# Design review: a minibinder for a methyltransferase type 11 domain-containing protein

Target sequence: MPGWKKDNYWSKFAKSYDEATEYVVGKPLRQAVRARLLQEGGLGRLVEFGCGTGFFTEAIAEKAVHVLATDISSEMLQVAGERLARFHNITLQVADCRKTGYSSRTFDTVLVVNVLQTIDKPSLVLKESSRILRSGGLLLVISYTDYGLSLLEKMIIGIRYFTVFGLPPIGRIRNFSPAEMERLVEREGFEVLQSELIGGKPKAIYLKARSTPAASSGRRFVEGC

Starting binder: MKKVRLKLNKEQLLERQLYDEKTQAEIQEIEAELIKIKKGYAQVFIKEKGMIPGVPKENVEEI

Modelled complex:
């Protein structure tokens, strides 16, 4: 009996996901984000939310002591397993990043990859990230965005997305601005260390933040009365 | 899905976070389910741990 297989909407795209994504956002953007990840180091015990086919996982595998790469789709993880076979420090799990079941204070780094823009309540993912991170742990967020594009350019991206993926399960895809992402992350108790835009048309938000003692409760320090 | 037994040394176990500290054995055996073997490596599923992608096939024995 298979003990790990789980299908979802994305399972049917697993074998073509890399090509489909490159059609939507472009290969240069994906490579630029990968190159940025290669600059990281000392990531410790890392959990990745939304690892997909393992494209970005491959970039940080040697930067961490251990990588727990997660996705809701077991078909994505099977493809990721093929990509990641040369690494000795990887475990792949099906997980819902809104409620993982992992113990609190377990991880040094949480990497969230193209998840927050696809769900209704991104705050749930950030609350779960805060809970499972150790105090002072690192949050890395990657989110593709059409921020700064003209209406025509945004429509072209949307048509490309529809052509290869169809309608998303949630009914829409959110596009954060850098400021919106920073506010969201800060609201959930993280201290933003770095925030940048990568690429041209479209772009990716690349954000680094630190877990604070207040972040573990989901509470935010808003003022010093 | 085929049941298999992994026979791994301490270094392999530590790298994959599979080492059982209680036994202190230099070689430990772990039951798993075989997903596939490709190019000399097995993808295996270990209950309560997940899928481990890069297990050398020579460390895998069918049960």

Every structure and effect described here comes from a computational prediction, and none has been measured.

## 1. Gln17Phe/Lys38His

With Gln17Phe/Lys38His, the binder is predicted to bind more weakly than the starting design, which serves as the baseline. The binder's loop residue Gln17 rests against target His66, whereas Phe17 only grazes target Thr91. On the binder's second strand, Lys38 forms a salt bridge with target Glu82, and the shorter, mostly neutral histidine finds no lasting partner.

The binder also shifts, so that its Tyr41 meets target His88 in place of its Glu15, and its Met51 leaves target Leu77. Either substitution could be responsible, and neither is kept.

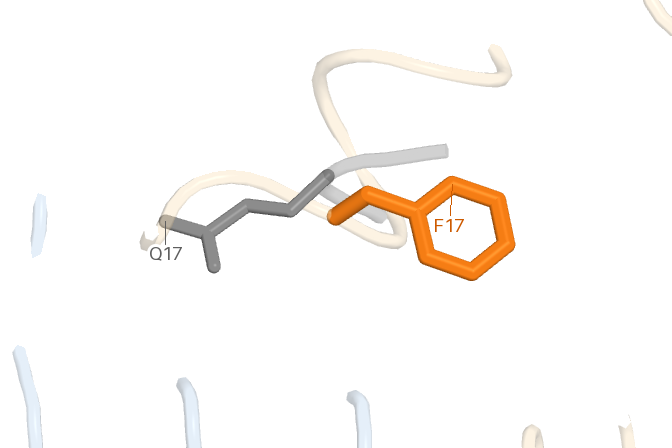
Gln17Phe with the old binder laid onto the new pose, the old side chain gray and the new one orange; target residues, blue in close-ups, are too distant to appear here. In every panel, a dashed line is a polar contact in that particular model; the description keeps to bonds found in a majority of the models.

## 2. Met51His

Met51His leaves computed binding about where it was. Met51, on the binder's fourth strand, lies against target Leu77 and Leu92 and makes a backbone-to-backbone hydrogen bond with the latter. Histidine gives up Leu77 but preserves the packing and the bond at Leu92.

Elsewhere, binder Gln17 and Gly54 gain hydrogen bonds to target Arg45 and Ala85, respectively, while the losses include binder Lys38's salt bridge. These changes may offset one another, and the backbone bond does not require methionine. The baseline retains Met51.

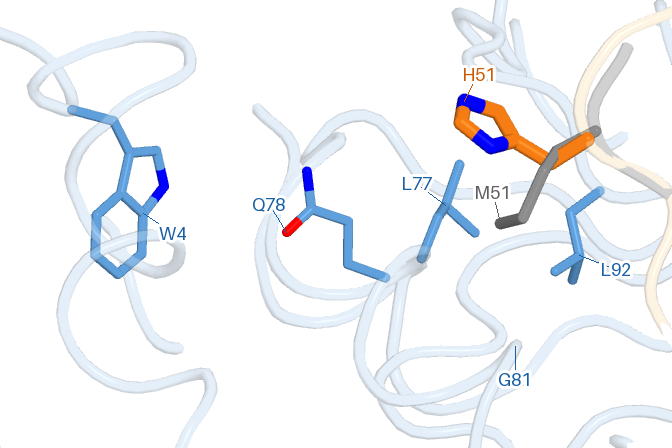
Met51His among target Trp4, Leu77, Gln78, Gly81 and Leu92.

## 3. Gln17Glu/Ala25Asp

The predicted effect of Gln17Glu/Ala25Asp is positive. Binder Glu17 keeps glutamine's contact with target His66 and now also lies against target Arg45, forming a salt bridge with it. Glutamate has nearly the same shape as glutamine, so it can offer the arginine a complementary charge without needing more room.

Binder position 25, also in a loop, has no consistent contact with the target as either alanine or aspartate. The salt bridge is therefore the likelier explanation, although the substitutions are not tested separately. Both enter the new baseline.

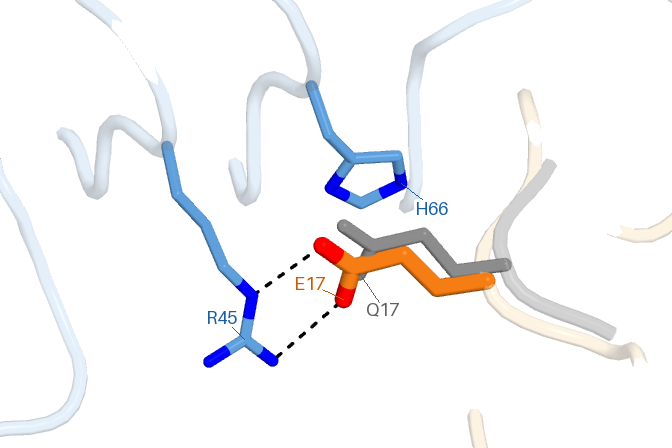
Gln17Glu beside target Arg45 and His66.

## 4. Arg16Gln/Gln43Lys

Computed binding goes down sharply with Arg16Gln/Gln43Lys. In the baseline, Arg16 on the binder's first helix leans on target His88, and Gln43 on its third strand sits over target Gly81. The variant cannot be placed reliably on the target, so there are no trustworthy new contacts to compare. Shortening the side chain beside His88 could be costly, as could bringing a charge up to Gly81, but this design does not distinguish the two. The pair is dropped.

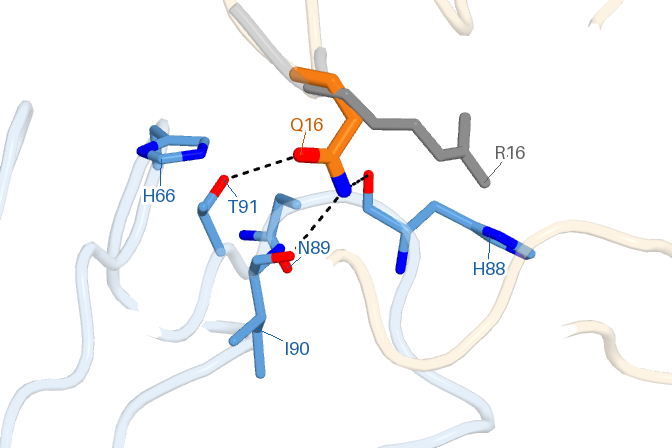
Arg16Gln with target His66, His88, Asn89, Ile90 and Thr91.

## 5. Lys49Thr

Lys49Thr is expected to hurt binding severely. Lys49, on the binder's fourth strand, hydrogen-bonds to target Gln93 through its backbone, and with threonine the prediction settles on no dependable arrangement of the complex. Threonine could in principle make the same bond, so that contact does not explain the loss. Lysine's length or charge may matter, or a branched side chain may alter how the strand sits. The baseline is unchanged.

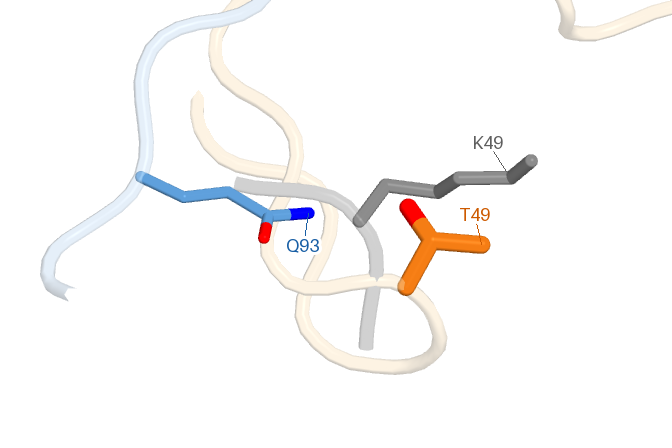
Lys49Thr near target Gln93, with the variant laid onto the earlier design's pose.

## 6. Arg16Phe

The Arg16Phe design is predicted to bind far worse than the baseline. Phenylalanine on the binder's first helix still meets target His88, as arginine does, and the contact that disappears is elsewhere, between binder Met51 and target Leu77. This modest difference hardly accounts for so large a drop. Because the substitution stands alone, it does suggest that arginine's charge or flexibility supplies something an aromatic ring cannot. Arg16 stays.

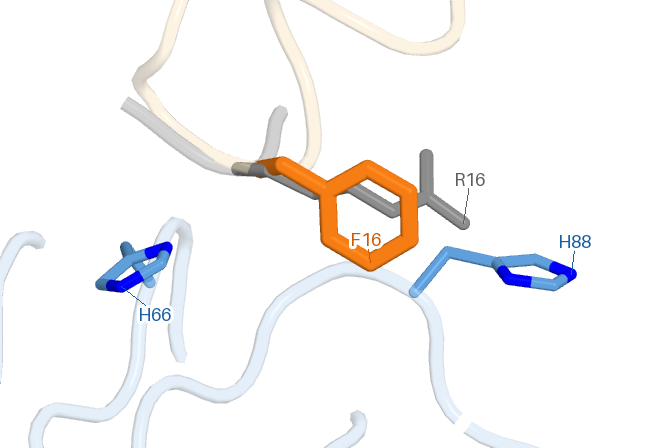
Arg16Phe next to target His66 and His88.

## 7. Glu15Ser

For Glu15Ser, the predicted effect is essentially neutral. Glu15, on the binder's first helix, lies against target His88. Serine replaces that packing with hydrogen bonds, from its own backbone to target His66 and from its side chain to the backbone of His88. Binder Arg16 also gains a hydrogen bond to His88. A small polar residue thus seems able to make up for the lost packing, but it offers no clear advantage and is not carried forward.

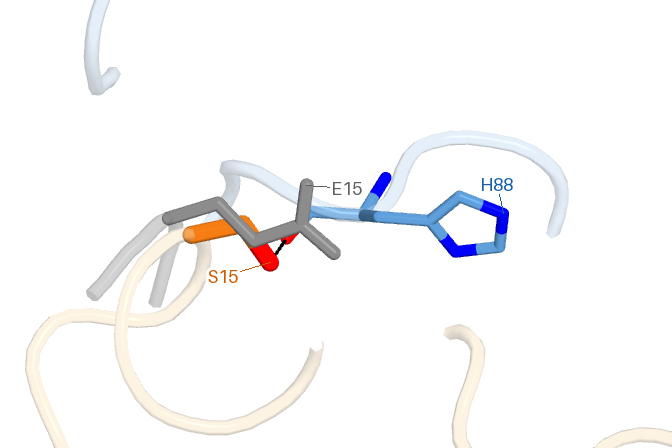
Glu15Ser alongside target His88.

## 8. Glu15Pro/Glu17Asp

Glu15Pro/Glu17Asp has a strongly negative predicted effect. Binder residue 15 moves from target His88 to His66. Binder Asp17 loses glutamate's hold on target Arg45 and His66, salt bridge included, and merely brushes target Tyr102 and Ser103.

As the binder shifts, its Tyr41, Gly54 and Pro56 take over target His88 from its Arg16, and its fourth strand loses touch with target Leu77 and Thr91. Proline may distort the first helix, and aspartate has less reach than glutamate, but their shares of the loss are unknown. Both are discarded.

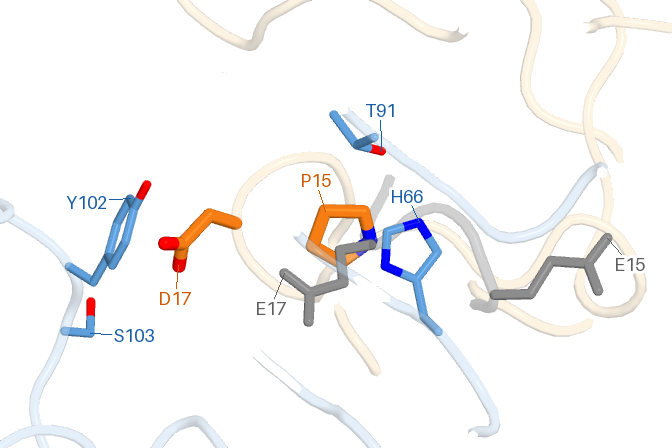
Glu15Pro/Glu17Asp with target His66, Thr91, Tyr102 and Ser103, the old binder laid onto the new pose.

## 9. Lys38Val

With Lys38Val, the binder is predicted to bind more tightly. Although Lys38 forms a salt bridge in the starting design, in the current baseline it makes only glancing contact with target Glu82. Valine at this second-strand position settles against target Ala85. Binder Tyr41 also gains contact with target Arg86, while binder Pro53 comes away from target Gly81.

Valine suits a strand, and its compact nonpolar side chain is a plausible match for alanine's methyl group. The exchange probably costs little because the lysine is already so loosely engaged. Val38 joins the baseline.

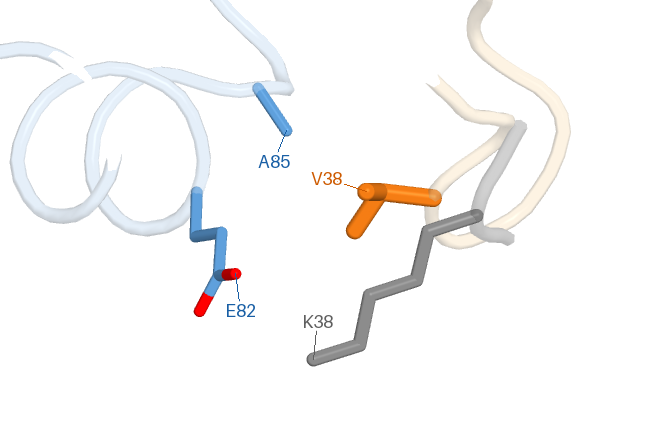
Lys38Val beside target Glu82 and Ala85.

## 10. Glu15Met/Gln43Glu

Glu15Met/Gln43Glu is expected to hurt binding. Binder Met15 reproduces glutamate's backbone hydrogen bond to target His66 and its contact with target His88. Binder Gln43 covers target Gly81 and hydrogen-bonds to its backbone, whereas Glu43 only skims Gly81 and the neighboring Glu82.

Glutamate cannot donate a hydrogen bond to a backbone carbonyl, and target Glu82 may repel it. That makes position 43 the likelier source of the loss, though it is not isolated here. Gains elsewhere, including binder Ile35 against target Trp4, do not compensate, and the baseline stands.

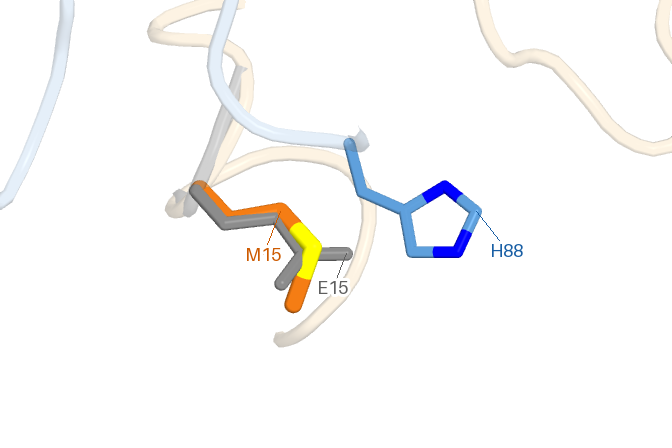
Glu15Met next to target His88.

## 11. Glu17Asp/Ile52Val

Computed binding goes down with Glu17Asp/Ile52Val. Binder Asp17 retains the salt bridge to target Arg45 and the contact with target His66, but no longer packs along the arginine. On the binder's fourth strand, Ile52 rests on target Thr91, while valine scarcely reaches Thr91 or the adjacent Ile90. Each substitution removes a carbon while preserving the residue's general chemistry, which suggests that reach matters at one or both positions. Neither is adopted.

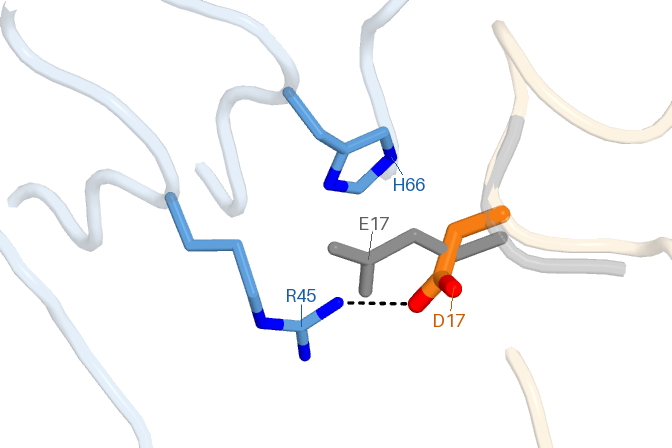
Glu17Asp with target Arg45 and His66.

## 12. Gln43Leu

The Gln43Leu design is predicted to bind better than the baseline. Leucine on the binder's third strand stays against target Gly81 but gives up glutamine's hydrogen bond to that residue's backbone. Binder Lys36 also gains packing against target Glu82.

Glycine has no side chain, so it leaves a shallow patch on the target helix that a nonpolar group may cover well. The lost hydrogen bond may be worth little, since water can satisfy the same groups. Leu43 is carried forward.

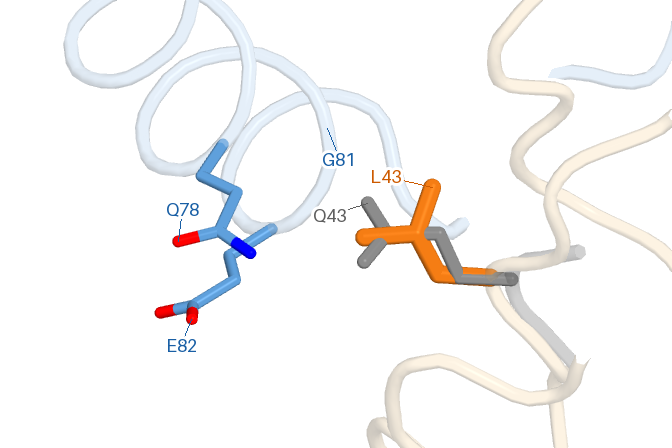
Gln43Leu near target Gln78, Gly81 and Glu82.

## 13. Leu43His

Leu43His sends computed binding down steeply. Histidine at binder position 43 touches target Gly81 just as leucine does, so the identity of the contact does not explain the result. A flat, polar ring may fit this patch less well than either leucine or the more flexible glutamine, or may be harder to strip of water. The baseline keeps leucine.

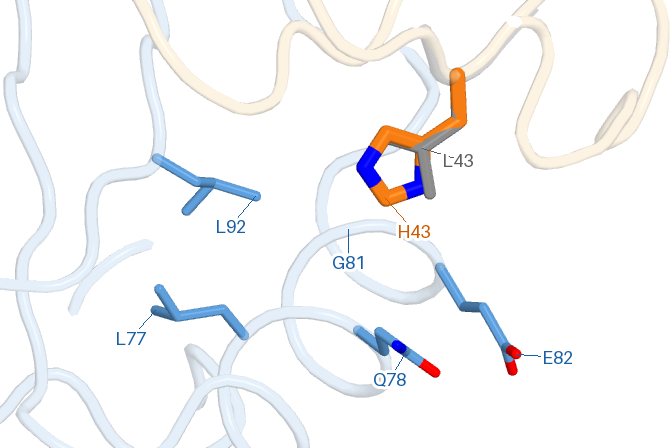
Leu43His among target Leu77, Gln78, Gly81, Glu82 and Leu92.

## 14. Lys36His

The predicted effect of Lys36His is large and negative. Lys36, on the binder's second strand, lies along target Glu82 and forms a salt bridge with it. With histidine, the binder's placement is too uncertain for contacts to be assigned. Histidine is shorter and mostly uncharged at neutral pH, so it probably cannot sustain the pairing with this glutamate. The substitution is not kept.

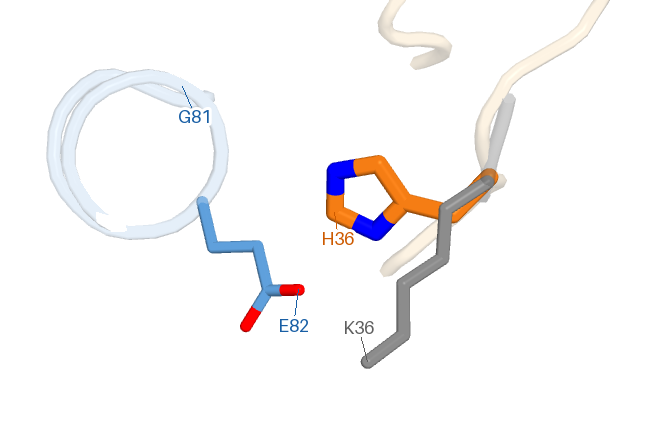
Lys36His near target Gly81 and Glu82, with the variant laid onto the earlier design's pose.

## 15. Lys36Ala

A binder carrying Lys36Ala is predicted to bind much more weakly. Alanine removes both the charge that pairs with target Glu82 and the long chain that lies against it, and again no reliable complex emerges. Since a small residue fares badly too, crowding by the histidine ring is unlikely to be the whole explanation for design 14. Both results point to the loss of lysine itself, without separating its charge from its reach. Lys36 remains.

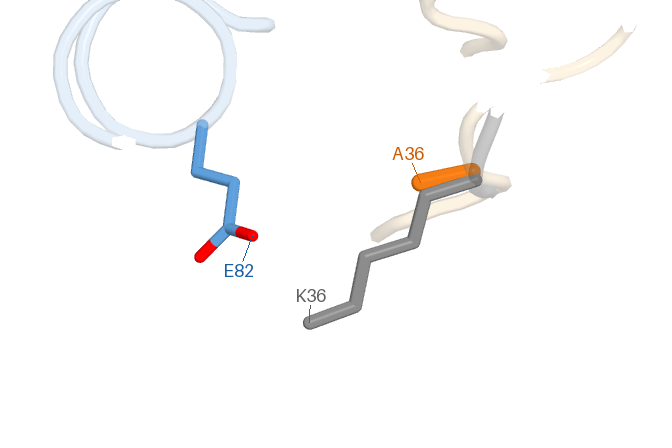
Lys36Ala beside target Glu82, with the variant laid onto the earlier design's pose.

## 16. Gly54Phe

Gly54Phe is expected to hurt binding greatly. Gly54, in the loop after the binder's fourth strand, makes a backbone-to-backbone hydrogen bond with target Ala85. The variant adopts a different pose, with Phe54 against target Arg45, His66, Val67, Leu68 and Phe107.

Glycine's small size and backbone freedom probably allow a close approach to Ala85 that phenylalanine cannot manage. The ring's extensive new contacts belong to an arrangement that is less favorable as a whole. The baseline retains Gly54.

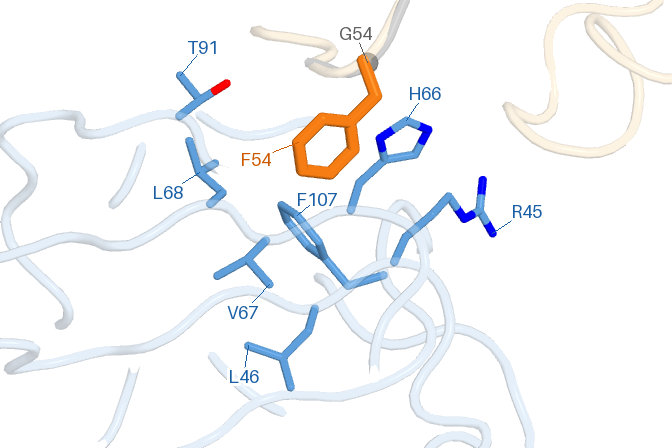
Gly54Phe with target residues including Arg45, His66, Val67, Leu68 and Phe107, the old binder laid onto the new pose.

## 17. Phe45Leu

Computed binding is about the same with Phe45Leu. Phe45, on the binder's third strand, rests on target Pro2, near the start of the chain. Leucine has no persistent target contact, while binder Lys49 picks up packing against target Thr91. Either the ring contributes little or the new contact makes up for it. With no clear gain, Phe45 stays in the baseline.

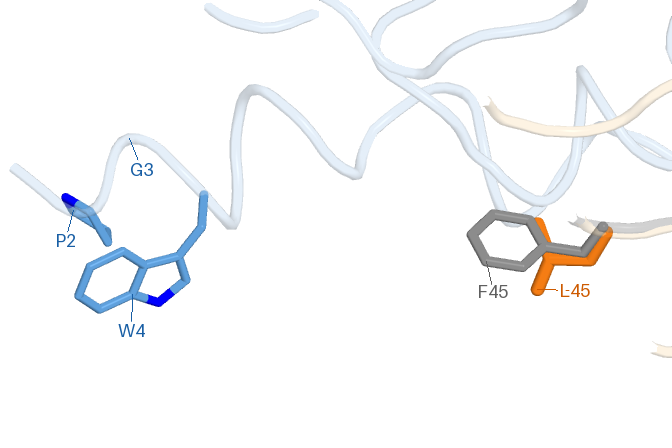
Phe45Leu near target Pro2, Gly3 and Trp4.

## 18. Lys49Thr

Lys49Thr, now made in a baseline containing Val38 and Leu43, has a negative predicted effect. Binder Thr49 preserves lysine's backbone hydrogen bond to target Gln93, but the pose shifts. Binder Lys36, Val38 and Met51 lose their packing against target Glu82, Ala85 and Leu77, respectively, while new contacts include binder Met51 with target Leu68 and binder Ile35 with target Trp4.

The loss is milder than in design 5 but runs in the same direction. Together, they suggest that this side chain influences how the whole binder sits, even though its hydrogen bond comes from the backbone. Lys49 is retained.

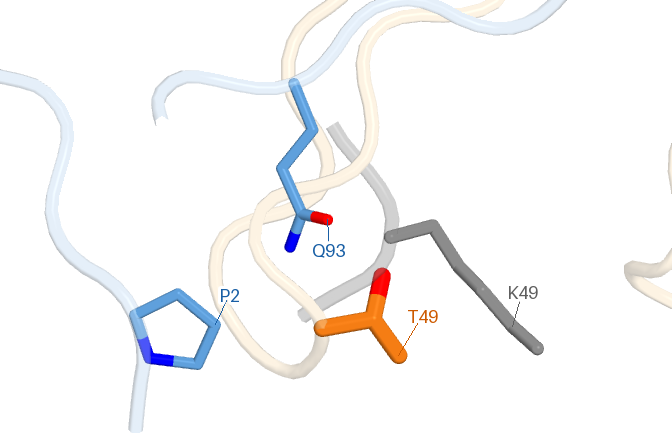
Lys49Thr with target Pro2 and Gln93.

## The final design

The best binder overall is design 12, which carries Gln17Glu/Ala25Asp/Lys38Val/Gln43Leu. It is predicted to bind far better than the starting design, and its interface is modelled with confidence.

Final sequence: MKKVRLKLNKEQLLERELYDEKTQDEIQEIEAELIKIVKGYALVFIKEKGMIPGVPKENVEEI

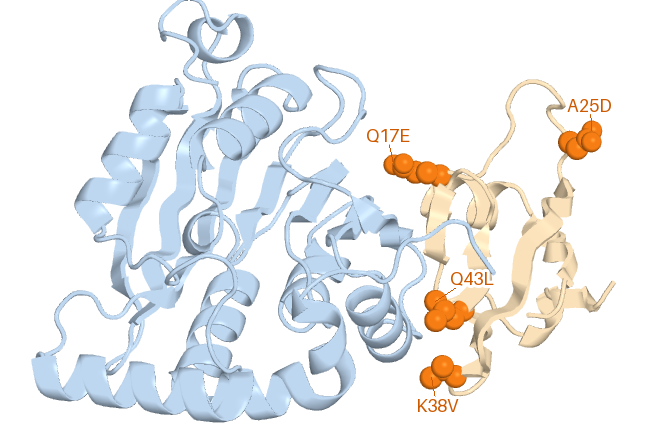
The whole final complex, with the target pale blue, the binder pale orange and the side chains that differ from the start as orange spheres.

## What this target wants from a binder

Along the target helix and the loop that follows it, the predictions favor a long, positively charged side chain beside aliphatic ones: binder Lys36 at target Glu82, Leu43 over target Gly81, and Val38 against target Ala85. Single substitutions support all three choices. At target Arg45 and His66, they favor glutamate at binder position 17, though that evidence comes entirely from paired substitutions. Beside target His88, they favor keeping binder Arg16.

Against the target strand from Ile90 to Gln93, the favored arrangement has backbone hydrogen bonds from binder Lys49 and Met51, with nonpolar packing from binder Met51, Ile52 and the untested Pro53. Binder Gly54 then bonds to the backbone of target Ala85. There is some latitude in the binder, since Ser15, His51 and Leu45 each leave predicted binding about the same.

The predictions argue against phenylalanine at binder positions 16 and 54, histidine or alanine at 36, histidine at 43 and threonine at 49. A charge at 43, proline at 15 and shorter side chains at 17 and 52 also look unfavorable, with less certainty because each appears only alongside another substitution.